Side-chain swaps in a minibinder against signal peptidase I

An arginine on a helix near the start of the target chain is the most distinctive residue of this site, ringed in the starting complex by acidic, polar and aromatic side chains of the binder. The target is signal peptidase I from Bacillales, or possibly one domain of it, and the binder is a 94-residue minibinder. All structures and effects described here are predictions from a structural model, plausible but untested by experiment.

Target sequence: MHDLTQVMSAVIQRTGKIELPSAGISMYPLIKEGNVSTFLSMQREELKLGDICLFVTDQGALIGHRLYAVKQDGSKELFIFKGDTCYEPDDPVPFTSILGRWSGVRRNNHFQAANHWRSMLLAVLALRVPKWHKVIRWCAVKNERSM

Starting binder sequence: MTEKERAIRARLAVDVNALRSAAAMYAKNPSMISKELRRGLLQFARESYKQDKDYMTKEQKRQMREAARILALARTAEDEDIFDEDFEAFVKED

The arginine is target Arg14. Its helix also presents a nonpolar strip of Leu4, Val7, Met8, Ala10 and Val11, bordered by the polar Asp3, Gln6 and Gln13. The binder lays its first two helices against this surface, and the start of its second helix reaches the target strands carrying Glu19 and Val36. Each round makes one swap in the best design so far, called the parent.

Round 1 tests Met25Tyr in the binder's first helix, where the methionine rests against target Asp3 and Leu4. Placed in the parent, the swap shifts predicted binding unfavorably. The variant has no reliably modelled position on the target, so its contacts cannot be read. A rigid aromatic ring may fit this end of the target helix less well than a flexible chain does. Met25 stays.

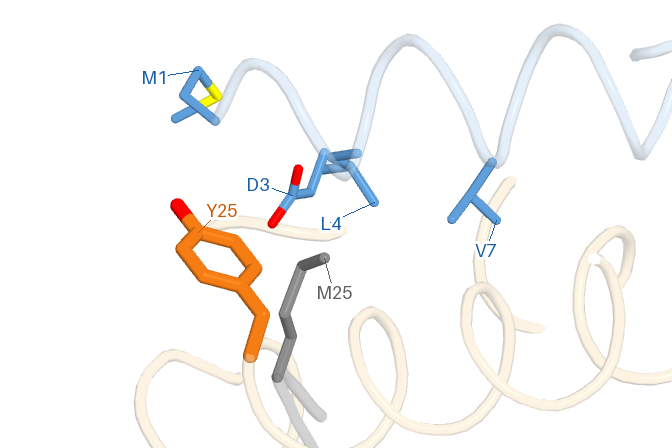
Met25Tyr near target Asp3, Leu4 and Val7, with the old side chain in gray, the new one in orange and target residues in blue. These views use one predicted model apiece and draw its polar contacts as dashes; the description keeps to bonds found in a majority of the models.

Round 2 tests Ser21Lys, one turn earlier in the same helix, where the serine only grazes target Val7. Under this swap, predicted affinity goes up. The lysine forms a salt bridge with target Asp3 and a hydrogen bond to Gln6, although binder Leu41 loses contact with Val7. The gain probably comes from a long, positively charged side chain reaching polar partners that serine cannot. Ser21Lys is carried forward.

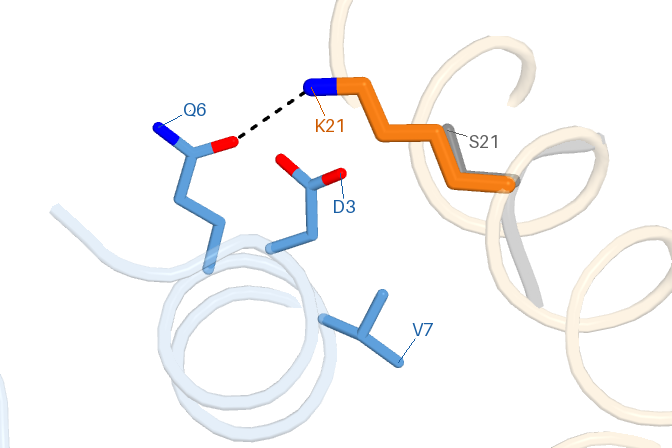
Ser21Lys with target Asp3, Gln6 and Val7.

Round 3 tests Phe44Trp in the binder's second helix, where the phenylalanine lies across target Ala10, Val11 and Arg14. On this prediction, the swap would make binding much weaker. No dependable bound arrangement emerges. Because this position faces the target helix closely, the larger double ring may simply lack room. The parent keeps Phe44.

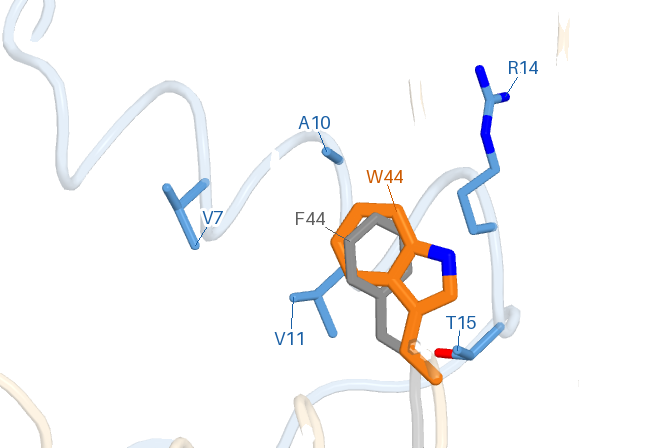
Phe44Trp with target Ala10, Val11, Arg14 and Thr15.

Round 4 tests Ser48Ala, one turn further along the second helix, where the serine hydrogen-bonds to target Arg14. Swap in the alanine and the design is predicted to bind far more strongly. Ala48 now sits against Arg14, and binder Phe44 gains a contact with target Thr15. The arginine has other polar partners on the binder, so a snug methyl group may be worth more than a hydroxyl that must shed water to bind. Alanine also favors a helix more than serine does. Ser48Ala joins Ser21Lys in the parent.

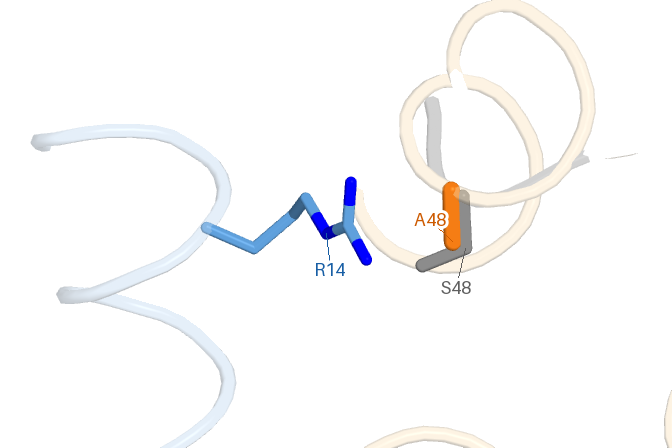
Ser48Ala beside target Arg14.

Round 5 tests Ile33Thr in the loop between the binder's first two helices, where the isoleucine makes only glancing contact with target Leu4. In the parent, this swap moves modelled binding in the unfavorable direction. The threonine keeps no consistent contact with the target, while binder Leu41 loses target Val11 and binder Phe44 loses target Thr15. These distant losses suggest that the isoleucine helps to position the second helix. Ile33 is retained.

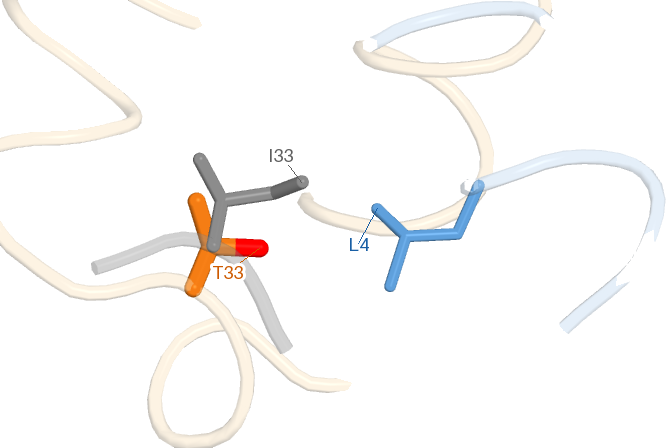
Ile33Thr beside target Leu4.

Round 6 tests Glu36Lys at the start of the second helix. In the parent, the glutamate lies against target Glu19 and Val36 and forms a salt bridge with target Arg106. Under the charge reversal, computed affinity drops sharply. The model cannot place this variant with confidence, but a lysine would be expected to give up the salt bridge and repel Arg106. The swap is dropped.

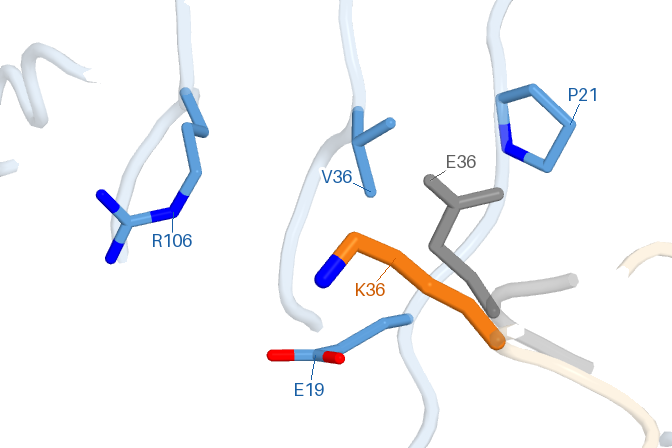
Glu36Lys with target Glu19, Pro21, Val36 and Arg106.

Round 7 tests Glu36Asp, replacing the same glutamate that touches target Glu19, Val36 and Arg106. By this prediction, the shorter acid would weaken binding. Asp36 keeps the salt bridge and the contact with Val36, but its charge sits close to the negative Glu19. Binder Leu37 and Leu41 also lose their contacts with target Met8 and Val11, respectively. Length seems to matter along with charge, perhaps because glutamate can reach Arg106 without disturbing the helix. Glu36 stays.

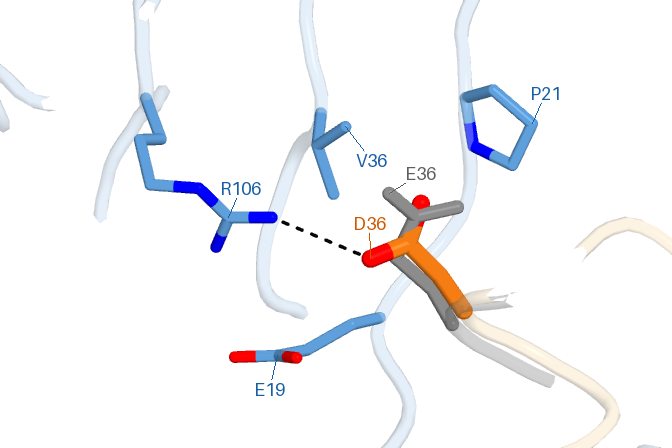
Glu36Asp with target Glu19, Pro21, Val36 and Arg106.

Round 8 tests Arg11Leu in the first helix, where the binder's arginine lightly brushes target Gln13 and Arg14. With leucine swapped in, the design ends up a far weaker binder in the model. No trustworthy complex is obtained, and the slight contacts of the old residue do not explain so large a loss. The parent keeps Arg11.

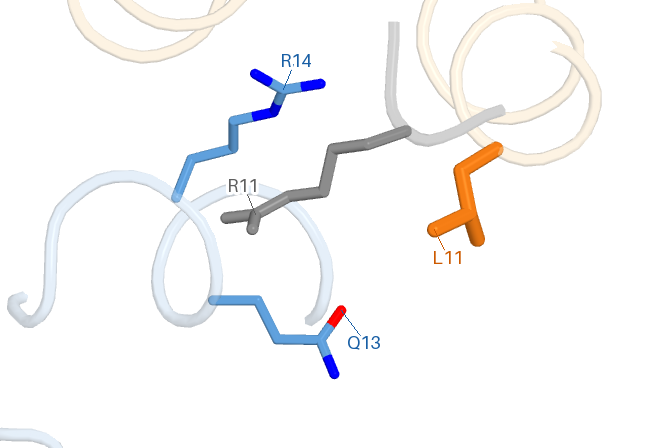
Arg11Leu with target Gln13 and Arg14.

Round 9 tests Lys21Leu. The binder's lysine lies along target Asp3, pairs with its charge and hydrogen-bonds to Gln6. Introduced into the parent, the swap shifts predicted binding very unfavorably. The variant's placement on the target is uncertain. Leucine can make neither polar interaction, which supports the inference that lysine's advantage over serine comes from its charged tip more than from added bulk. Lys21 remains.

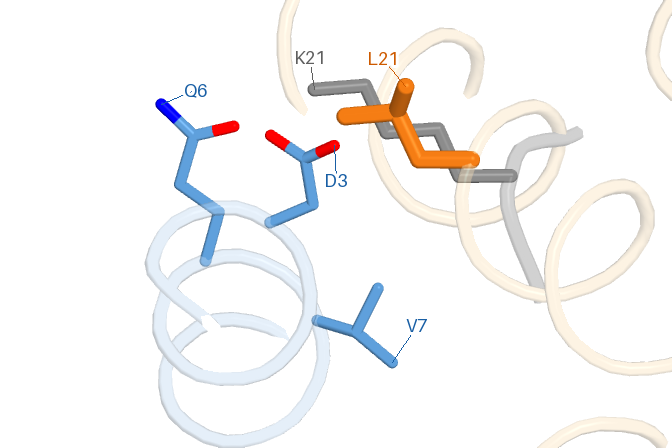
Lys21Leu with target Asp3, Gln6 and Val7.

Round 10 tests Gln51Tyr late in the second helix, where the glutamine hydrogen-bonds to target Arg14. Under this swap, predicted affinity holds roughly steady. The tyrosine makes no lasting target contact, and binder Ala18 and Ala48 lose touch with target Val7 and Arg14, respectively. The glutamine's hydrogen bond appears dispensable, though the contacts do not show why the other losses cost so little. The parent is unchanged.

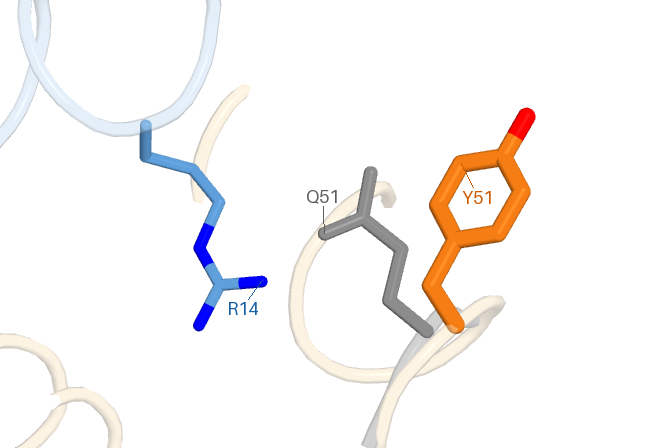
Gln51Tyr beside target Arg14.

Round 11 tests Leu37Ile early in the second helix, where the leucine rests on target Met8. On this prediction, the isomer would make binding much weaker. Ile37 still touches Met8 and also reaches target Leu20, but binder Lys21 loses its hydrogen bond to Gln6 and binder Leu41 loses Val11. Isoleucine branches next to the backbone, and that shape may nudge the binder out of register with the target helix. Leu37 is kept.

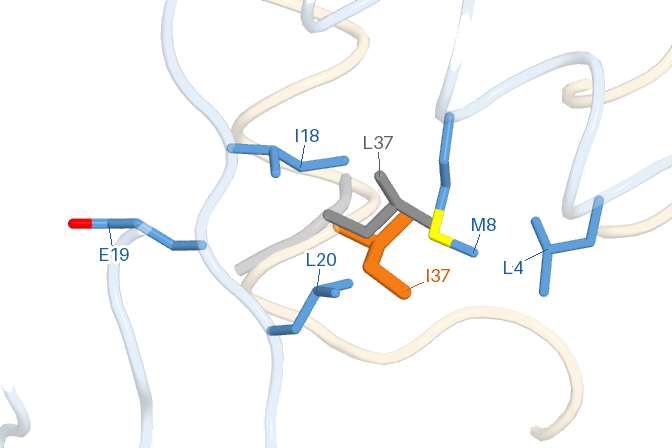
Leu37Ile with target Leu4, Met8, Ile18 and Leu20.

Round 12 tests Phe44Ile. In the current parent, the ring covers target Ala10, Val11, Arg14 and Thr15. Swap in isoleucine and the design is expected to bind far more weakly. Ile44 keeps all of these contacts except Ala10. Target Val7 trades binder Ala18 for Met25 and Leu37, and target Arg14 loses its contacts with binder Ala48 and Gln51. Branching near the backbone may again alter how the helices meet, here loosening the hold on the arginine. The swap is not kept.

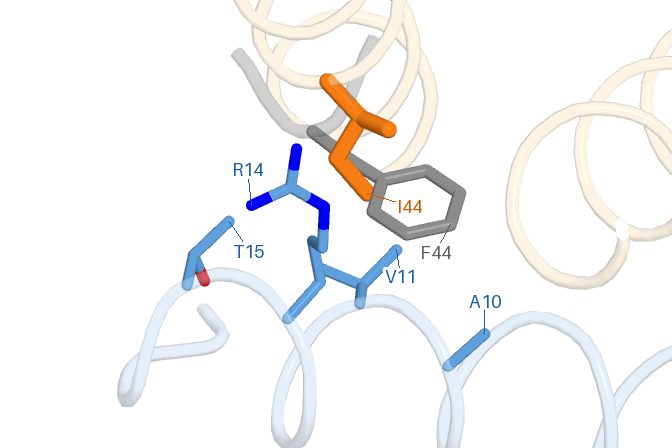
Phe44Ile with target Ala10, Val11, Arg14 and Thr15.

Round 13 tests Phe44Leu, replacing the same ring over target Ala10, Val11, Arg14 and Thr15. Placed in the parent, the swap shifts predicted binding favorably. Leu44 gives up Thr15 but holds Ala10, Val11 and Arg14. Binder Asp15 now nestles against target Arg14, and binder Leu37 reaches target Val7. Set beside tryptophan and isoleucine, this result suggests that the position suits a moderately sized nonpolar side chain that branches away from the backbone, letting its neighbors close in. Phe44Leu is carried forward.

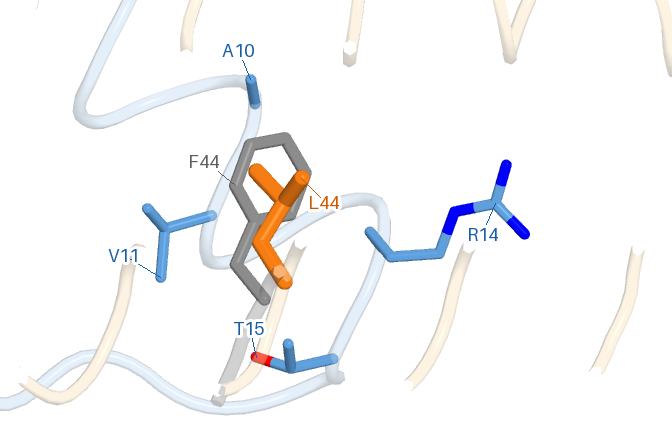
Phe44Leu with target Ala10, Val11, Arg14 and Thr15.

Round 14 tests Gln51Asp, returning to the binder glutamine that hydrogen-bonds to target Arg14. Under this swap, computed affinity stays about level. Asp51 forms a salt bridge with the arginine. Binder Asp15 and Asp52 already pair with that charge, so another acid probably adds little, in keeping with the tolerance of tyrosine here. The parent retains Gln51.

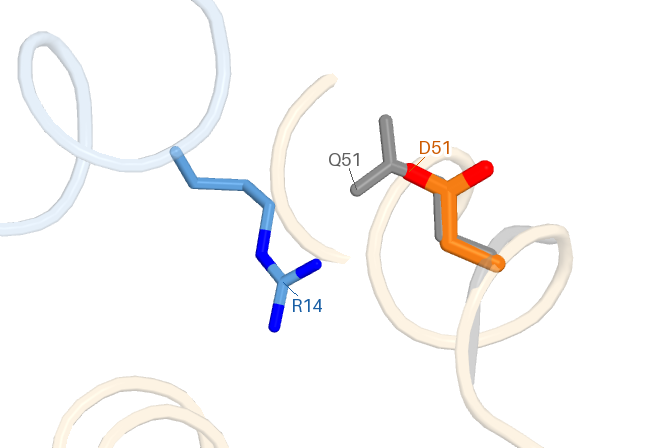
Gln51Asp beside target Arg14.

Round 15 tests Ala48Tyr, where the binder's methyl group sits against target Arg14. According to the prediction, the swap would weaken binding greatly. Tyr48 also lies against Arg14, and binder Ala18 gains a contact with target Gln6. However, binder Asp15 loses both its packing and its salt bridge with Arg14, and binder Lys21 loses its hydrogen bond to Gln6. The bulky ring likely crowds the arginine away from its acidic partner. Ala48 stays.

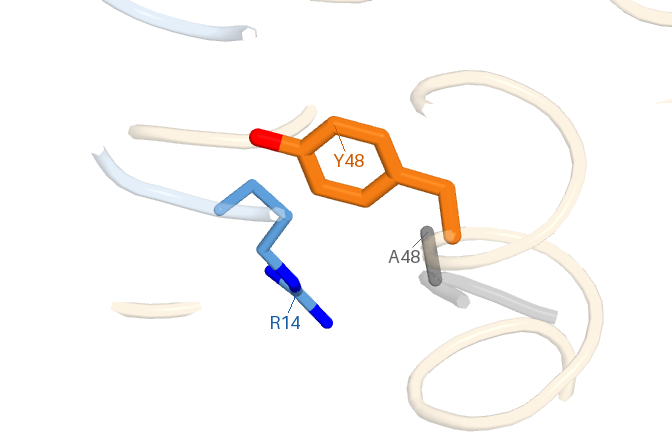
Ala48Tyr beside target Arg14.

The best design overall is the parent established in round 13, which carries Ser21Lys, Phe44Leu and Ser48Ala. It is predicted to bind far better than the starting design, and its interface is modelled with confidence.

Final binder sequence: MTEKERAIRARLAVDVNALRKAAAMYAKNPSMISKELRRGLLQLAREAYKQDKDYMTKEQKRQMREAARILALARTAEDEDIFDEDFEAFVKED

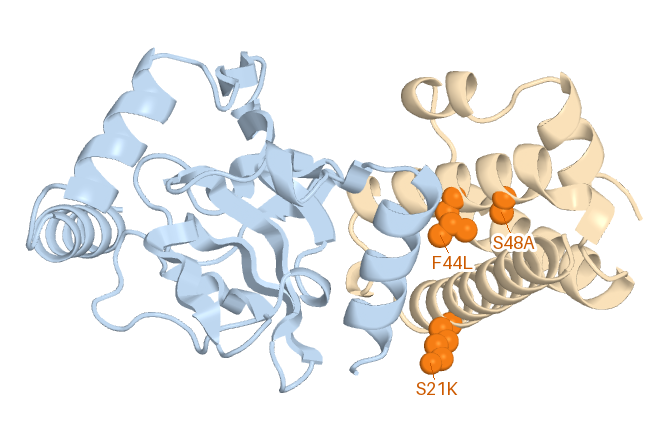
The whole final complex, with the target in pale blue, the binder in pale orange and the side chains that differ from the start as orange spheres.

The predictions favor a binder that encloses target Arg14 without crowding it. Binder Asp15 and Asp52 supply the opposite charge, alanine does better at position 48 than serine or tyrosine, and position 51 accepts glutamine, tyrosine or aspartate about equally. Along the target's nonpolar strip, the favored design uses leucines at binder positions 37, 41 and 44, supported by Ala18, Ala22 and Met25. The roles of Asp15, Asp52, Ala18, Ala22 and Leu41 are inferred from contacts alone, since none is varied.

At the edges of the site, the predictions favor long charged side chains: lysine at binder position 21 for target Asp3 and Gln6, and glutamate at position 36 near target Val36 and Arg106, although that salt bridge is not seen in every model. They also favor keeping binder Arg11 and Ile33, despite their light contacts when tested. They disfavor tyrosine at binder position 25 or 48, tryptophan at 44, isoleucine at 37 or 44, leucine at 21, and a reversed charge or shorter acid at 36.